The target, a DUF1493 family protein from Luteolibacter: MKLSEVTRFVAGEIGCDPSKLTPATRLLEDLGIDGDDAAELMESFAFRFAVDLTGYDHRRHFGPEAGWSPVVIHPSAPLIPITIIRLAEAAETGHWVT

The starting binder, an antibody Fv: VH: EVQLVESGGGLVQPGGSLRLSCAASGYFLRYIEFNWVRQAPGKGLEWVGWIDTDNGQTTYAADFKRRFTFSLDTSKSTAYLQMNSLRAEDTAVYYCAKTLRRRRRGLFILAVWGQGTLVTVSS VL: DIQLTQSPSSLSASVGDRVTITCSASQDISNNLNWYQQKPGKAPKVLIYFENIQLSGVPSRFSGSGSGTDFTLTISSLQPEDFATYYCQQGNIDYGTFGQGTKVEIK

Co-folded model of the target and the binder:
């Protein structure tokens, strides 16, 4: 059962009470985790929970990394949320499932 | 997985020079903080310093500032340690290690280590 | 200029023993202390970080405690694969300060 461990991990990373997080809580959209913080969090998560990130596409979830591109004017596709339950599933299996 | 591979070790005479390489592969390679740590035979771990690929910033442990220089080839995800004026006490296995950092928490860990490369300084 | 002093420098123990290793910092480093294990001929690896956070796959017999200046690594029931050298390392300022190591040997 990895859900409570992952919930406490996320709470610790952002400095909040774990009881305020749910399995459906989204890292970017609900907690505002973005930019370098998002990359650091995902790397720390994978390290702590021994998760193989093969297939993980950071830009699909958090958008472009630090810095911006003024030549990209088109509306981008909606980002795919990462929820706490999604992290817990990856921690349980040891690999990222897209 | 992130992997680090050191190379360039060998036998060198006192006063000589040697350049070590640390090549990184795997995930999250864009902004690697490379650390160098050495271990003399039968002795403990001694941090030499680090270089940040994002901005080329370096920090050296005080004992190494004058004789050791870090550099990067970012196109190869490779860090270098240039060692000059080598002495017998520099004989050690030299490891490179990747930092895992969470700046909001003040967290710093040497999370990934290479297998090391042996430098022997002997007449 | 933070110094870390480990105690003991070495110890001999039998399988099943409880082993305690301490690390004392010359300044308050809060909880920012990491523990590494190194087996002969191998690179170090992280066991516990931020004083008491255990990595997935590290056996539950390893635990960390303490804060401020005094920290402890405990192995509750020593196993044959635990004979190794253990290092503490502070990550609070600019990383890179290691304790001198504690070698755990079979009796």
């Amino acid at each position: 059962m990895k859900l409570s461990e992952v919930t406490r991990f996320v709470a610790g990373e952002i400095g909040c009470d774990p009881s305020k997080l749910t399995p459906a809580t989204r890292l970017l959209e609900d907690l505002g985790i973005d930019g370098d913080d998002a990359a650091e969090l995902m790397e720390s998560f994978a390290f702590r929970f021994a998760v193989d990130l093969t297939g993980y596409d950071h830009r699909r979830h958090f958008g472009p990394e630090a810095g911006w591109s003024p030549v990209v004017i088109h509306p981008s596709a909606p980002l795919i949320p990462i929820t706490i339950i999604r992290l817990a599933e990856a921690a349980e299996t040891g690999h990222w499932v897209t | 997985e992130v992997q680090l591979v050191e190379s360039g070790g060998g036998l060198v005479q006192p006063g000589g020079s040697l350049r070590l390489s640390c090549a990184a592969s795997g995930y999250f390679l864009r902004y690697i903080e490379f650390n160098w740590v050495r271990q003399a035979p039968g002795k403990g771990l001694e941090w030499v310093g680090w270089i940040d690929t994002d901005n080329g910033q370096t920090t050296y442990a005080a004992d190494f500032k004058r004789r050791f220089t870090f550099s990067l080839d970012t196109s190869k995800s490779t860090a270098y340690l240039q060692m000059n004026s080598l002495r017998a006490e520099d004989t050690a296995v030299y490891y490179c290690a990747k930092t895992l950092r969470r700046r909001r928490r003040g967290l710093f860990i040497l999370a990934v280590w290479g297998q090391g490369t042996l430098v022997t300084v002997s007449s | 200029d933070i110094q870390l002093t480990q105690s003991p420098s070495s110890l001999s123990a039998s399988v099943g023993d409880r082993v305690t290793i301490t690390c004392s910092a010359s300044q308050d480093i809060s909880n920012n202390l990491n523990w590494y294990q190194q087996k002969p001929g191998k690179a170090p690896k992280v066991l516990i970080y931020f004083e008491n956070i255990q990595l997935s796959g590290v056996p539950s017999r390893f635990s960390g405690s303490g804060s401020g200046t005094d920290f402890t690594l405990t192995i509750s029931s020593l196993q044959p694969e635990d004979f190794a050298t253990y290092y503490c390392q502070q990550g609070n300022i600019d990383y890179g300060t290691f304790g001198q190591g504690t070698k755990v040997e079979i009796k």

The site was a largely helical surface with an acidic patch (Glu13, Asp37, Glu40, Glu43) beside an exposed Phe47. Heavy CDR-H3 brought arginines to the acids, both chains surrounded Phe47, and heavy CDR-H1 reached the target's loop around Thr54.

Binder residues are marked heavy or light and numbered sequentially along each chain; unmarked residues are the target's. All structures and outcomes here were computed, not measured.

## Variant 1: heavy 102, light 53 and 55

Heavy p.Arg102Ser with light p.Ile53Tyr and p.Leu55Val was predicted to bind far more weakly than the current lead, then the starting design. No reliable pose emerged. Heavy Arg102 had formed salt bridges with Glu13, Asp37 and Glu40, which serine cannot replace. The light swaps also changed the packing partners of Arg48 and Phe47, so blame could not be separated.

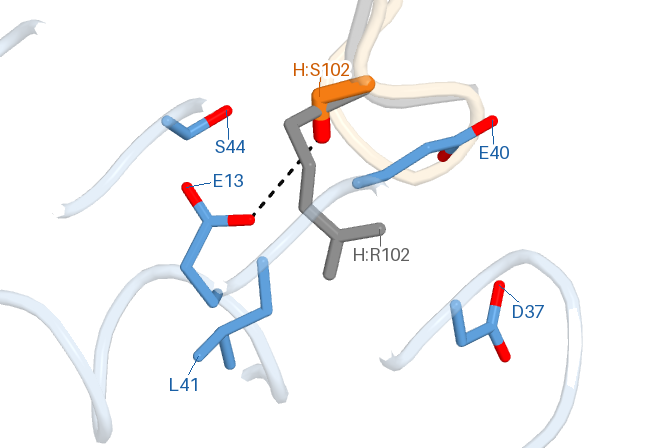
Heavy p.Arg102Ser near target Glu13, Asp37 and Glu40, with the old side chain gray, the new one orange and target residues blue. Each close-up shows one of several predicted models, with close polar atoms joined by dashes; only those that persist from model to model count as bonds in the text.

## Variant 2: heavy 100 and 105

Heavy p.Leu100Arg with p.Arg105Gly was expected to leave the binder much less able to bind. The complex could not be modelled convincingly. Heavy Leu100 had rested against Glu43, Ser44 and Phe47, where a charged group may fit poorly, and glycine erased heavy Arg105's salt bridge to Glu13.

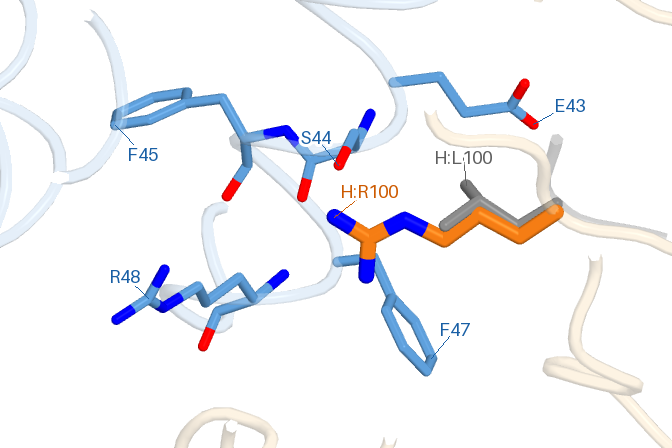
Heavy p.Leu100Arg, overlaid on the earlier pose, near target Glu43, Ser44 and Phe47.

## Variant 3: heavy 103, light 55 and 56

For predicted binding, heavy p.Arg103Met with light p.Leu55Ile and p.Ser56Arg was strongly detrimental. The pose became uncertain. Methionine lacks the charge that had paired heavy Arg103 with Glu40. Light Ser56 had sat backbone to backbone with Arg48, perhaps leaving little room for arginine, while isoleucine reshaped the contact with Phe47.

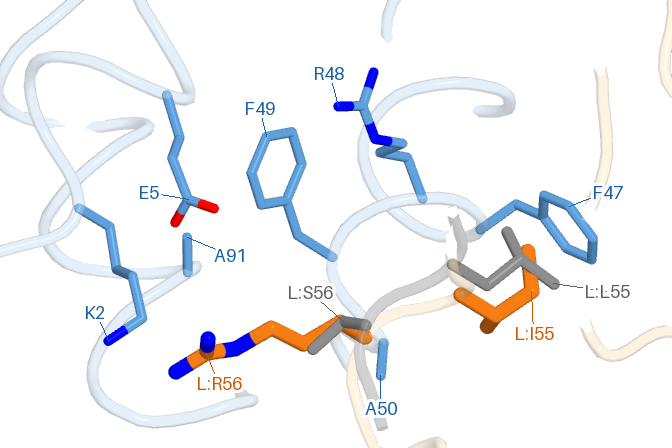
Light p.Ser56Arg and p.Leu55Ile near target Phe47, Arg48 and Phe49.

## Variant 4: light 53 and 55

Against the current lead, light p.Ile53Tyr with p.Leu55Ser came out far weaker in prediction, with no dependable pose. Serine offered little to replace light Leu55's nonpolar contact with Phe47, and tyrosine may have been too bulky beside Arg48. Changes in CDR-L2 alone were enough to unsettle the model.

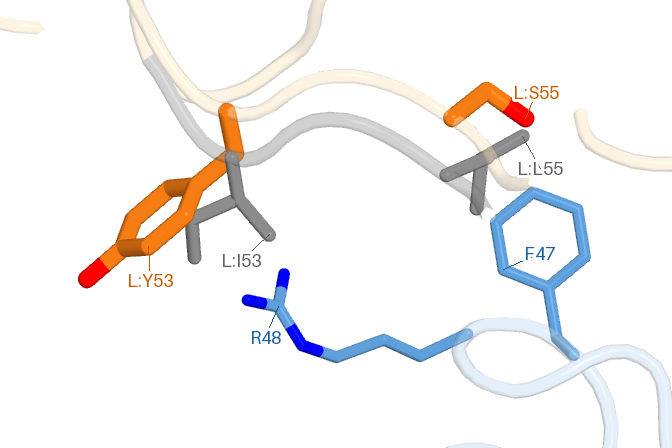
Light p.Leu55Ser and p.Ile53Tyr near target Phe47 and Arg48.

## Variant 5: heavy 104, light 49

The variant with heavy p.Arg104Gln and light p.Tyr49Ile was predicted to be much less able to bind. Its placement was unresolved. Glutamine can hydrogen-bond but cannot reproduce heavy Arg104's salt bridge to Asp37, and isoleucine removed a framework ring that had leaned on Phe47. Either loss could have mattered.

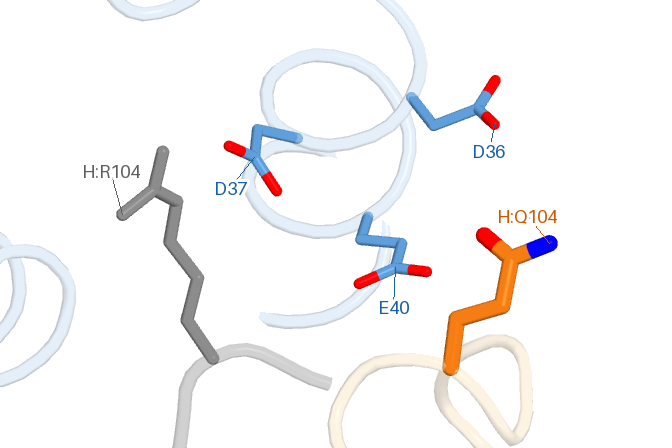
Heavy p.Arg104Gln, overlaid on the earlier pose, near target Asp36, Asp37 and Glu40.

## Variant 6: heavy 27, light 55

Heavy p.Tyr27Pro with light p.Leu55Glu was highly detrimental to modelled binding. No trustworthy arrangement appeared. Heavy Tyr27 had hydrogen-bonded to Asp52 and Thr54 and touched Leu53, a reach proline lacks. Glutamate put a charge where light Leu55 had met the nonpolar Phe47.

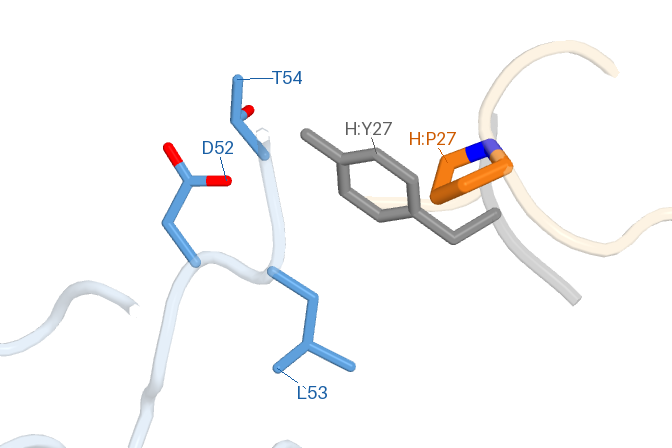
Heavy p.Tyr27Pro, overlaid on the earlier pose, near target Asp52, Leu53 and Thr54.

## Variant 7: heavy 105, light 55

Heavy p.Arg105Ser with light p.Leu55Met gave weaker predicted binding than the current lead. The drop was smaller than before, though the pose stayed uncertain. Serine gave up the salt bridge to Glu13, while methionine offered Phe47 a still nonpolar but more flexible neighbor.

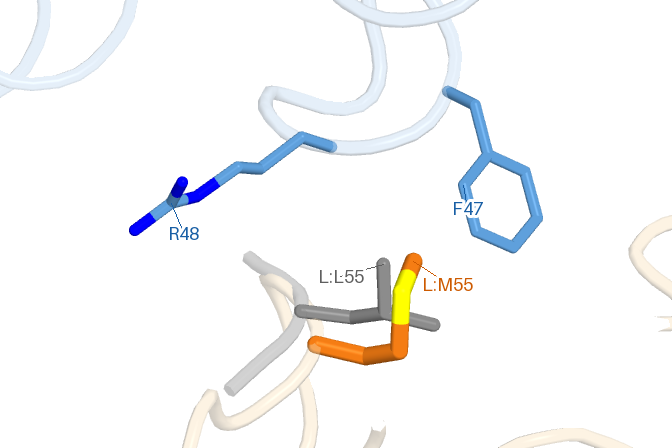
Light p.Leu55Met near target Phe47 and Arg48.

## Variant 8: heavy 100, light 53 and 55

Heavy p.Leu100Val with light p.Ile53Thr and p.Leu55Pro was expected to make the binder better able to bind, and became the current lead. Valine kept Ser44 and Phe47 while releasing Glu43, threonine still met Arg48, and proline still met Phe47. Compact side chains, and perhaps a stiffer CDR-L2, may have suited this surface, though no swap was isolated.

Elsewhere, heavy Phe28 reached His58 and heavy Tyr31 reached Ala39. The gain came despite heavy Tyr27 losing its hydrogen bonds and heavy Asp54 approaching the like-charged Asp36.

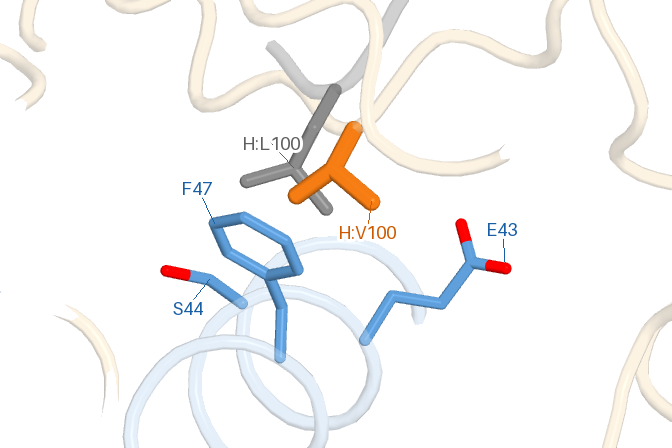
Heavy p.Leu100Val near target Glu43, Ser44 and Phe47.

## Variant 9: heavy 31 and 100, light 53

For computed binding, heavy p.Tyr31Ile and p.Val100Asn with light p.Thr53Tyr were very detrimental. No credible pose remained. Asparagine made heavy 100 polar beside Phe47, isoleucine replaced the ring touching Ala39, and tyrosine again brought bulk to Arg48's neighbor.

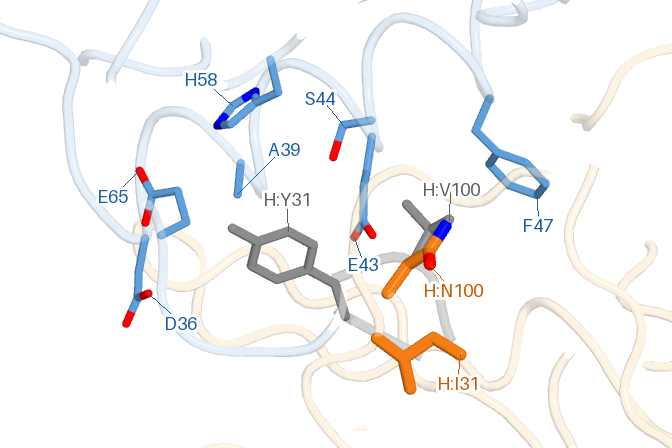
Heavy p.Val100Asn and p.Tyr31Ile near target Ala39, Ser44 and Phe47.

## Variant 10: heavy 30 and 101, light 94

Compared with the current lead, heavy p.Arg30His and p.Arg101Tyr with light p.Asp94Ser was predicted to be weaker. Histidine only grazed Glu65, formerly heavy Arg30's salt-bridge partner. Tyrosine at heavy 101 lay against Ser44 instead of Glu40, and light 94 had no lasting contact in either form.

Heavy Val100 also lost Phe47, and heavy Arg102 lost Asp37. New contacts from heavy Tyr31 to Asp36 and heavy Arg105 to Gly12 apparently did not compensate.

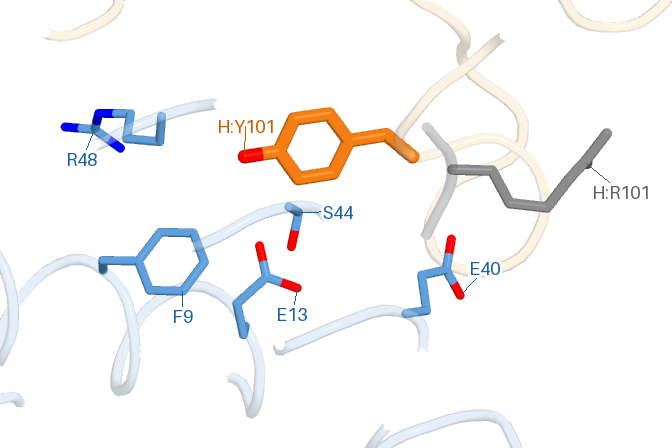
Heavy p.Arg101Tyr near target Glu40 and Ser44.

## Variant 11: heavy 105, light 49 and 56

Heavy p.Arg105Asn with light p.Tyr49Phe and p.Ser56Tyr was expected to leave the binder far less able to bind. The model found no convincing fit. Asparagine shortened and neutralized Glu13's partner, and tyrosine at light 56 may have crowded Arg48 and Phe49. Phenylalanine kept a ring for Phe47, but its own effect was unknown.

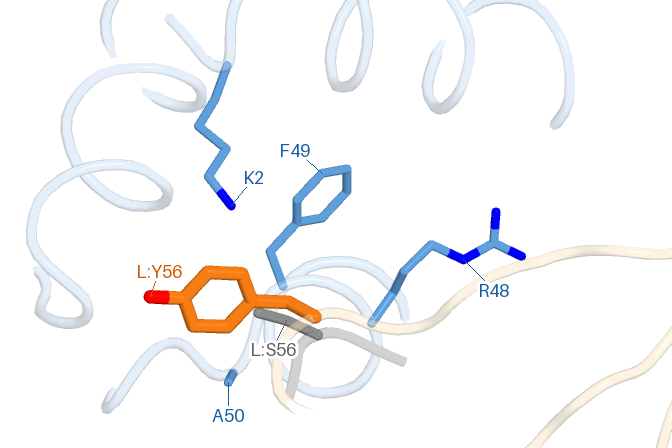
Light p.Ser56Tyr near target Arg48 and Phe49.

## Variant 12: heavy 100 and 101

For predicted binding, heavy p.Val100Leu with p.Arg101Ile was about neutral, and the current lead stayed. The restored leucine touched Glu43 and Phe47. Isoleucine kept contact with Glu40 and added Ala39 and Glu43, including a hydrogen bond from its backbone. Heavy Arg30 gained Ala66 and Trp68, while heavy Phe28 lost Leu53 and heavy Arg102 stopped packing against Glu13.

Heavy Arg101 had made no salt bridge, which may explain why its charge was dispensable here.

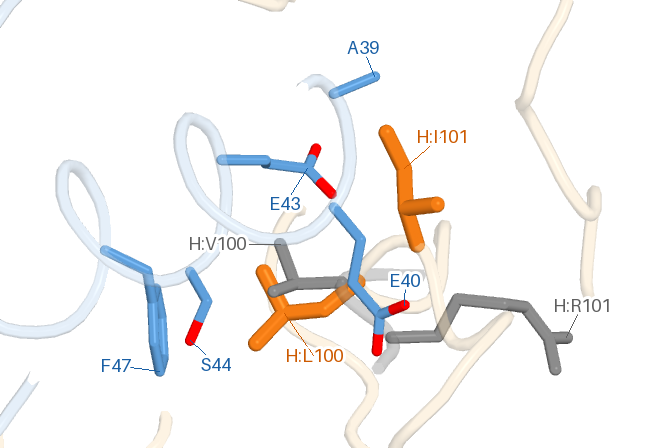
Heavy p.Val100Leu and p.Arg101Ile near target Glu40, Glu43 and Phe47.

## Variant 13: heavy 101 and 103, light 53

Heavy p.Arg101Met and p.Arg103Ser with light p.Thr53Ser was predicted to be far weaker than the current lead, without a reliable pose. Both arginines had touched Glu40, but only heavy Arg103 had formed a salt bridge, making it the likelier loss. Light 53 also shed a methyl group beside Arg48.

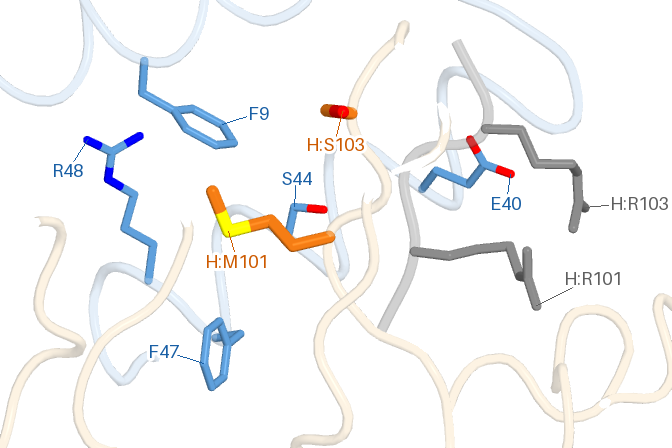
Heavy p.Arg101Met and p.Arg103Ser near target Glu40 and Ser44.

## Variant 14: heavy 102, light 93

Heavy p.Arg102Leu with light p.Ile93Lys was predicted to leave the binder less able to bind. Leucine still touched Glu13 and Ser44 but lost Leu41 and every salt bridge the arginine had made. Heavy Arg105 also let go of Glu13, and heavy Arg103's backbone hydrogen bond moved from Glu40 to Glu13.

Light 93 made no stable contact before or after, so the missing charge at heavy 102 was the probable cause.

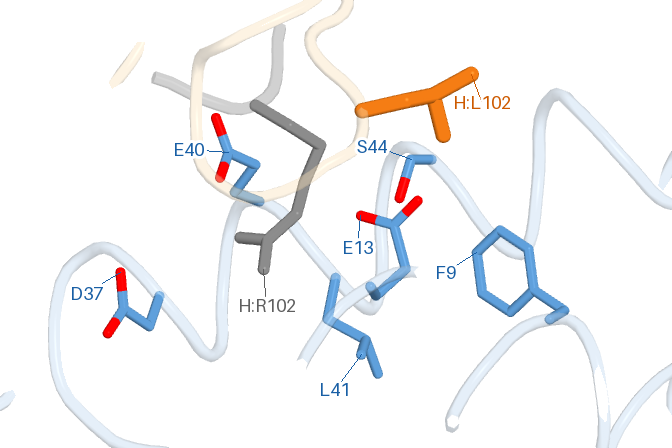
Heavy p.Arg102Leu near target Glu13, Asp37, Glu40 and Ser44.

## Variant 15: heavy 34, light 56

For modelled binding, heavy p.Phe34Tyr with light p.Ser56Ala was beneficial, and both swaps entered the current lead. Alanine preserved the backbone hydrogen bond to Arg48 and the contact with Phe49, so serine's hydroxyl seemed unnecessary. Neither residue at heavy 34 touched the target consistently. These unchanged contacts did not explain the gain.

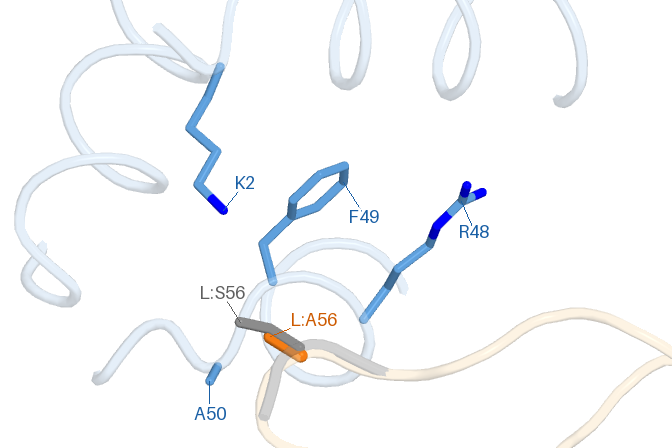
Light p.Ser56Ala near target Arg48 and Phe49.

## Variant 16: heavy 28 and 105

Heavy p.Phe28Val with p.Arg105Tyr was predicted to be stronger than the current lead and replaced it. Heavy Phe28 had touched Met42, Glu43, Leu53, Tyr56 and His58, whereas valine made no lasting contact. Its neighbors shifted: heavy Tyr27 packed against Tyr56 and hydrogen-bonded to its backbone, and heavy Leu29 took over Ala39 from heavy Tyr31.

Tyrosine at heavy 105 still packed against Glu13, trading the salt bridge for a hydrogen bond. Reach and a hydrogen-bond donor may matter more there than charge, though the swaps shared the credit.

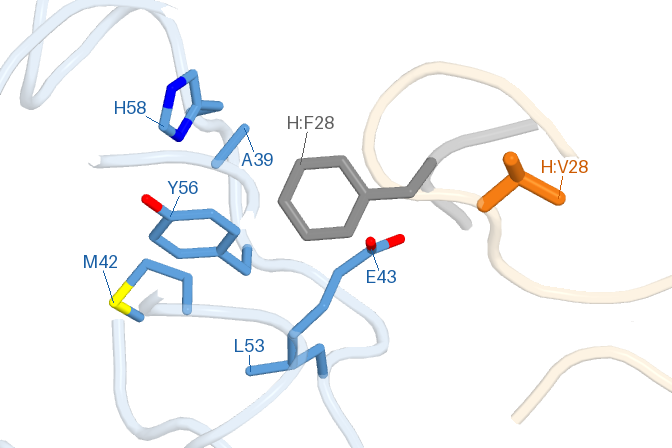
Heavy p.Phe28Val near target Met42, Leu53, Tyr56 and His58.

## Variant 17: heavy 101 and 103

Heavy p.Arg101Leu with p.Arg103Gly was expected to leave the binder much less able to bind, and the pose was unresolved. Glycine removed the salt bridge to Glu40 and may have loosened the loop. Since heavy 101 had accepted isoleucine in variant 12, suspicion fell mainly on losing heavy Arg103.

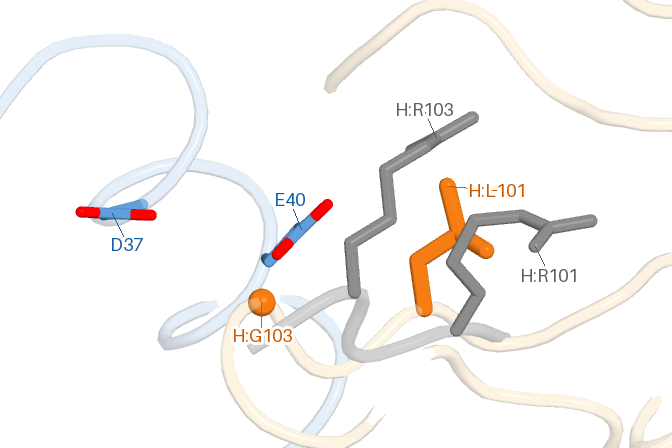
Heavy p.Arg103Gly and p.Arg101Leu near target Asp37 and Glu40.

## Variant 18: heavy 102 and 105, light 49

For predicted binding, heavy p.Arg102Leu and p.Tyr105Pro with light p.Tyr49Lys were severely detrimental. No dependable complex emerged. Leucine again removed heavy 102's charge from the acidic patch, proline could not donate a hydrogen bond to Glu13, and lysine replaced an aromatic neighbor of Phe47 with a charged one.

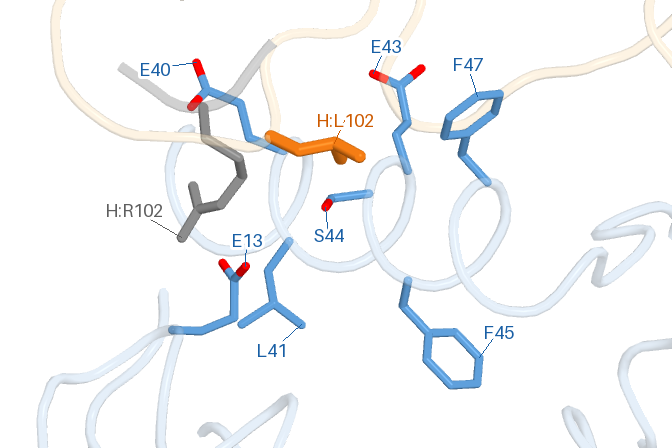
Heavy p.Arg102Leu, overlaid on the earlier pose, near target Glu13, Glu40 and Ser44.

## What the predictions favored

The best design was variant 16, with a confidently modelled interface and far better predicted binding than the start. It carried heavy p.Phe28Val, p.Phe34Tyr, p.Leu100Val and p.Arg105Tyr, and light p.Ile53Thr, p.Leu55Pro and p.Ser56Ala.

Its sequence: VH: EVQLVESGGGLVQPGGSLRLSCAASGYVLRYIEYNWVRQAPGKGLEWVGWIDTDNGQTTYAADFKRRFTFSLDTSKSTAYLQMNSLRAEDTAVYYCAKTVRRRRYGLFILAVWGQGTLVTVSS VL: DIQLTQSPSSLSASVGDRVTITCSASQDISNNLNWYQQKPGKAPKVLIYFENTQPAGVPSRFSGSGSGTDFTLTISSLQPEDFATYYCQQGNIDYGTFGQGTKVEIK

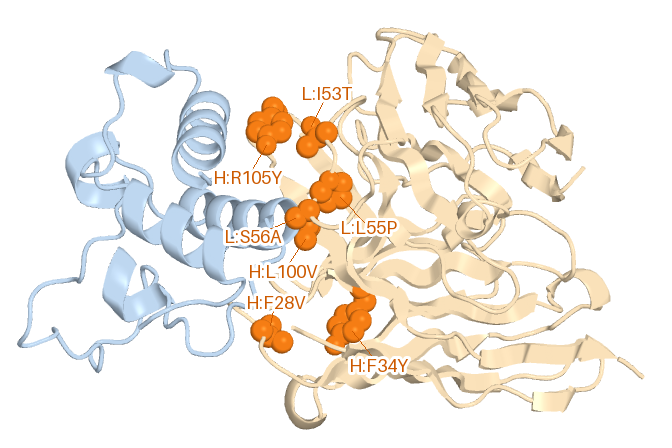
The final complex, with the target pale blue, the binder pale orange and side chains that differ from the start as orange spheres.

At the acidic patch, the predictions favored keeping heavy Arg102, Arg103 and Arg104 against Glu13, Asp37 and Glu40, supported by heavy Lys98 at Glu43. Every variant replacing one of those arginines fared worse, though always alongside other swaps. Heavy 105 suited a long hydrogen-bond donor, tyrosine or arginine, rather than a short side chain.

Around Phe47, they favored nonpolar packing from heavy Val100, Ile109 and Ala111 and light Val46, Tyr49 and Pro55. Nonpolar character was no guarantee, since variants with valine, isoleucine or methionine at light 55 all lost ground. Beside Arg48, threonine at light 53 and a small residue at light 56 did well. Heavy Tyr27 and Leu29 covered the Tyr56 region without needing a ring at heavy 28.

The predictions argued against neutralizing heavy 102 to 104, placing polar or charged replacements against Phe47, and adding bulk at light 53 or 56.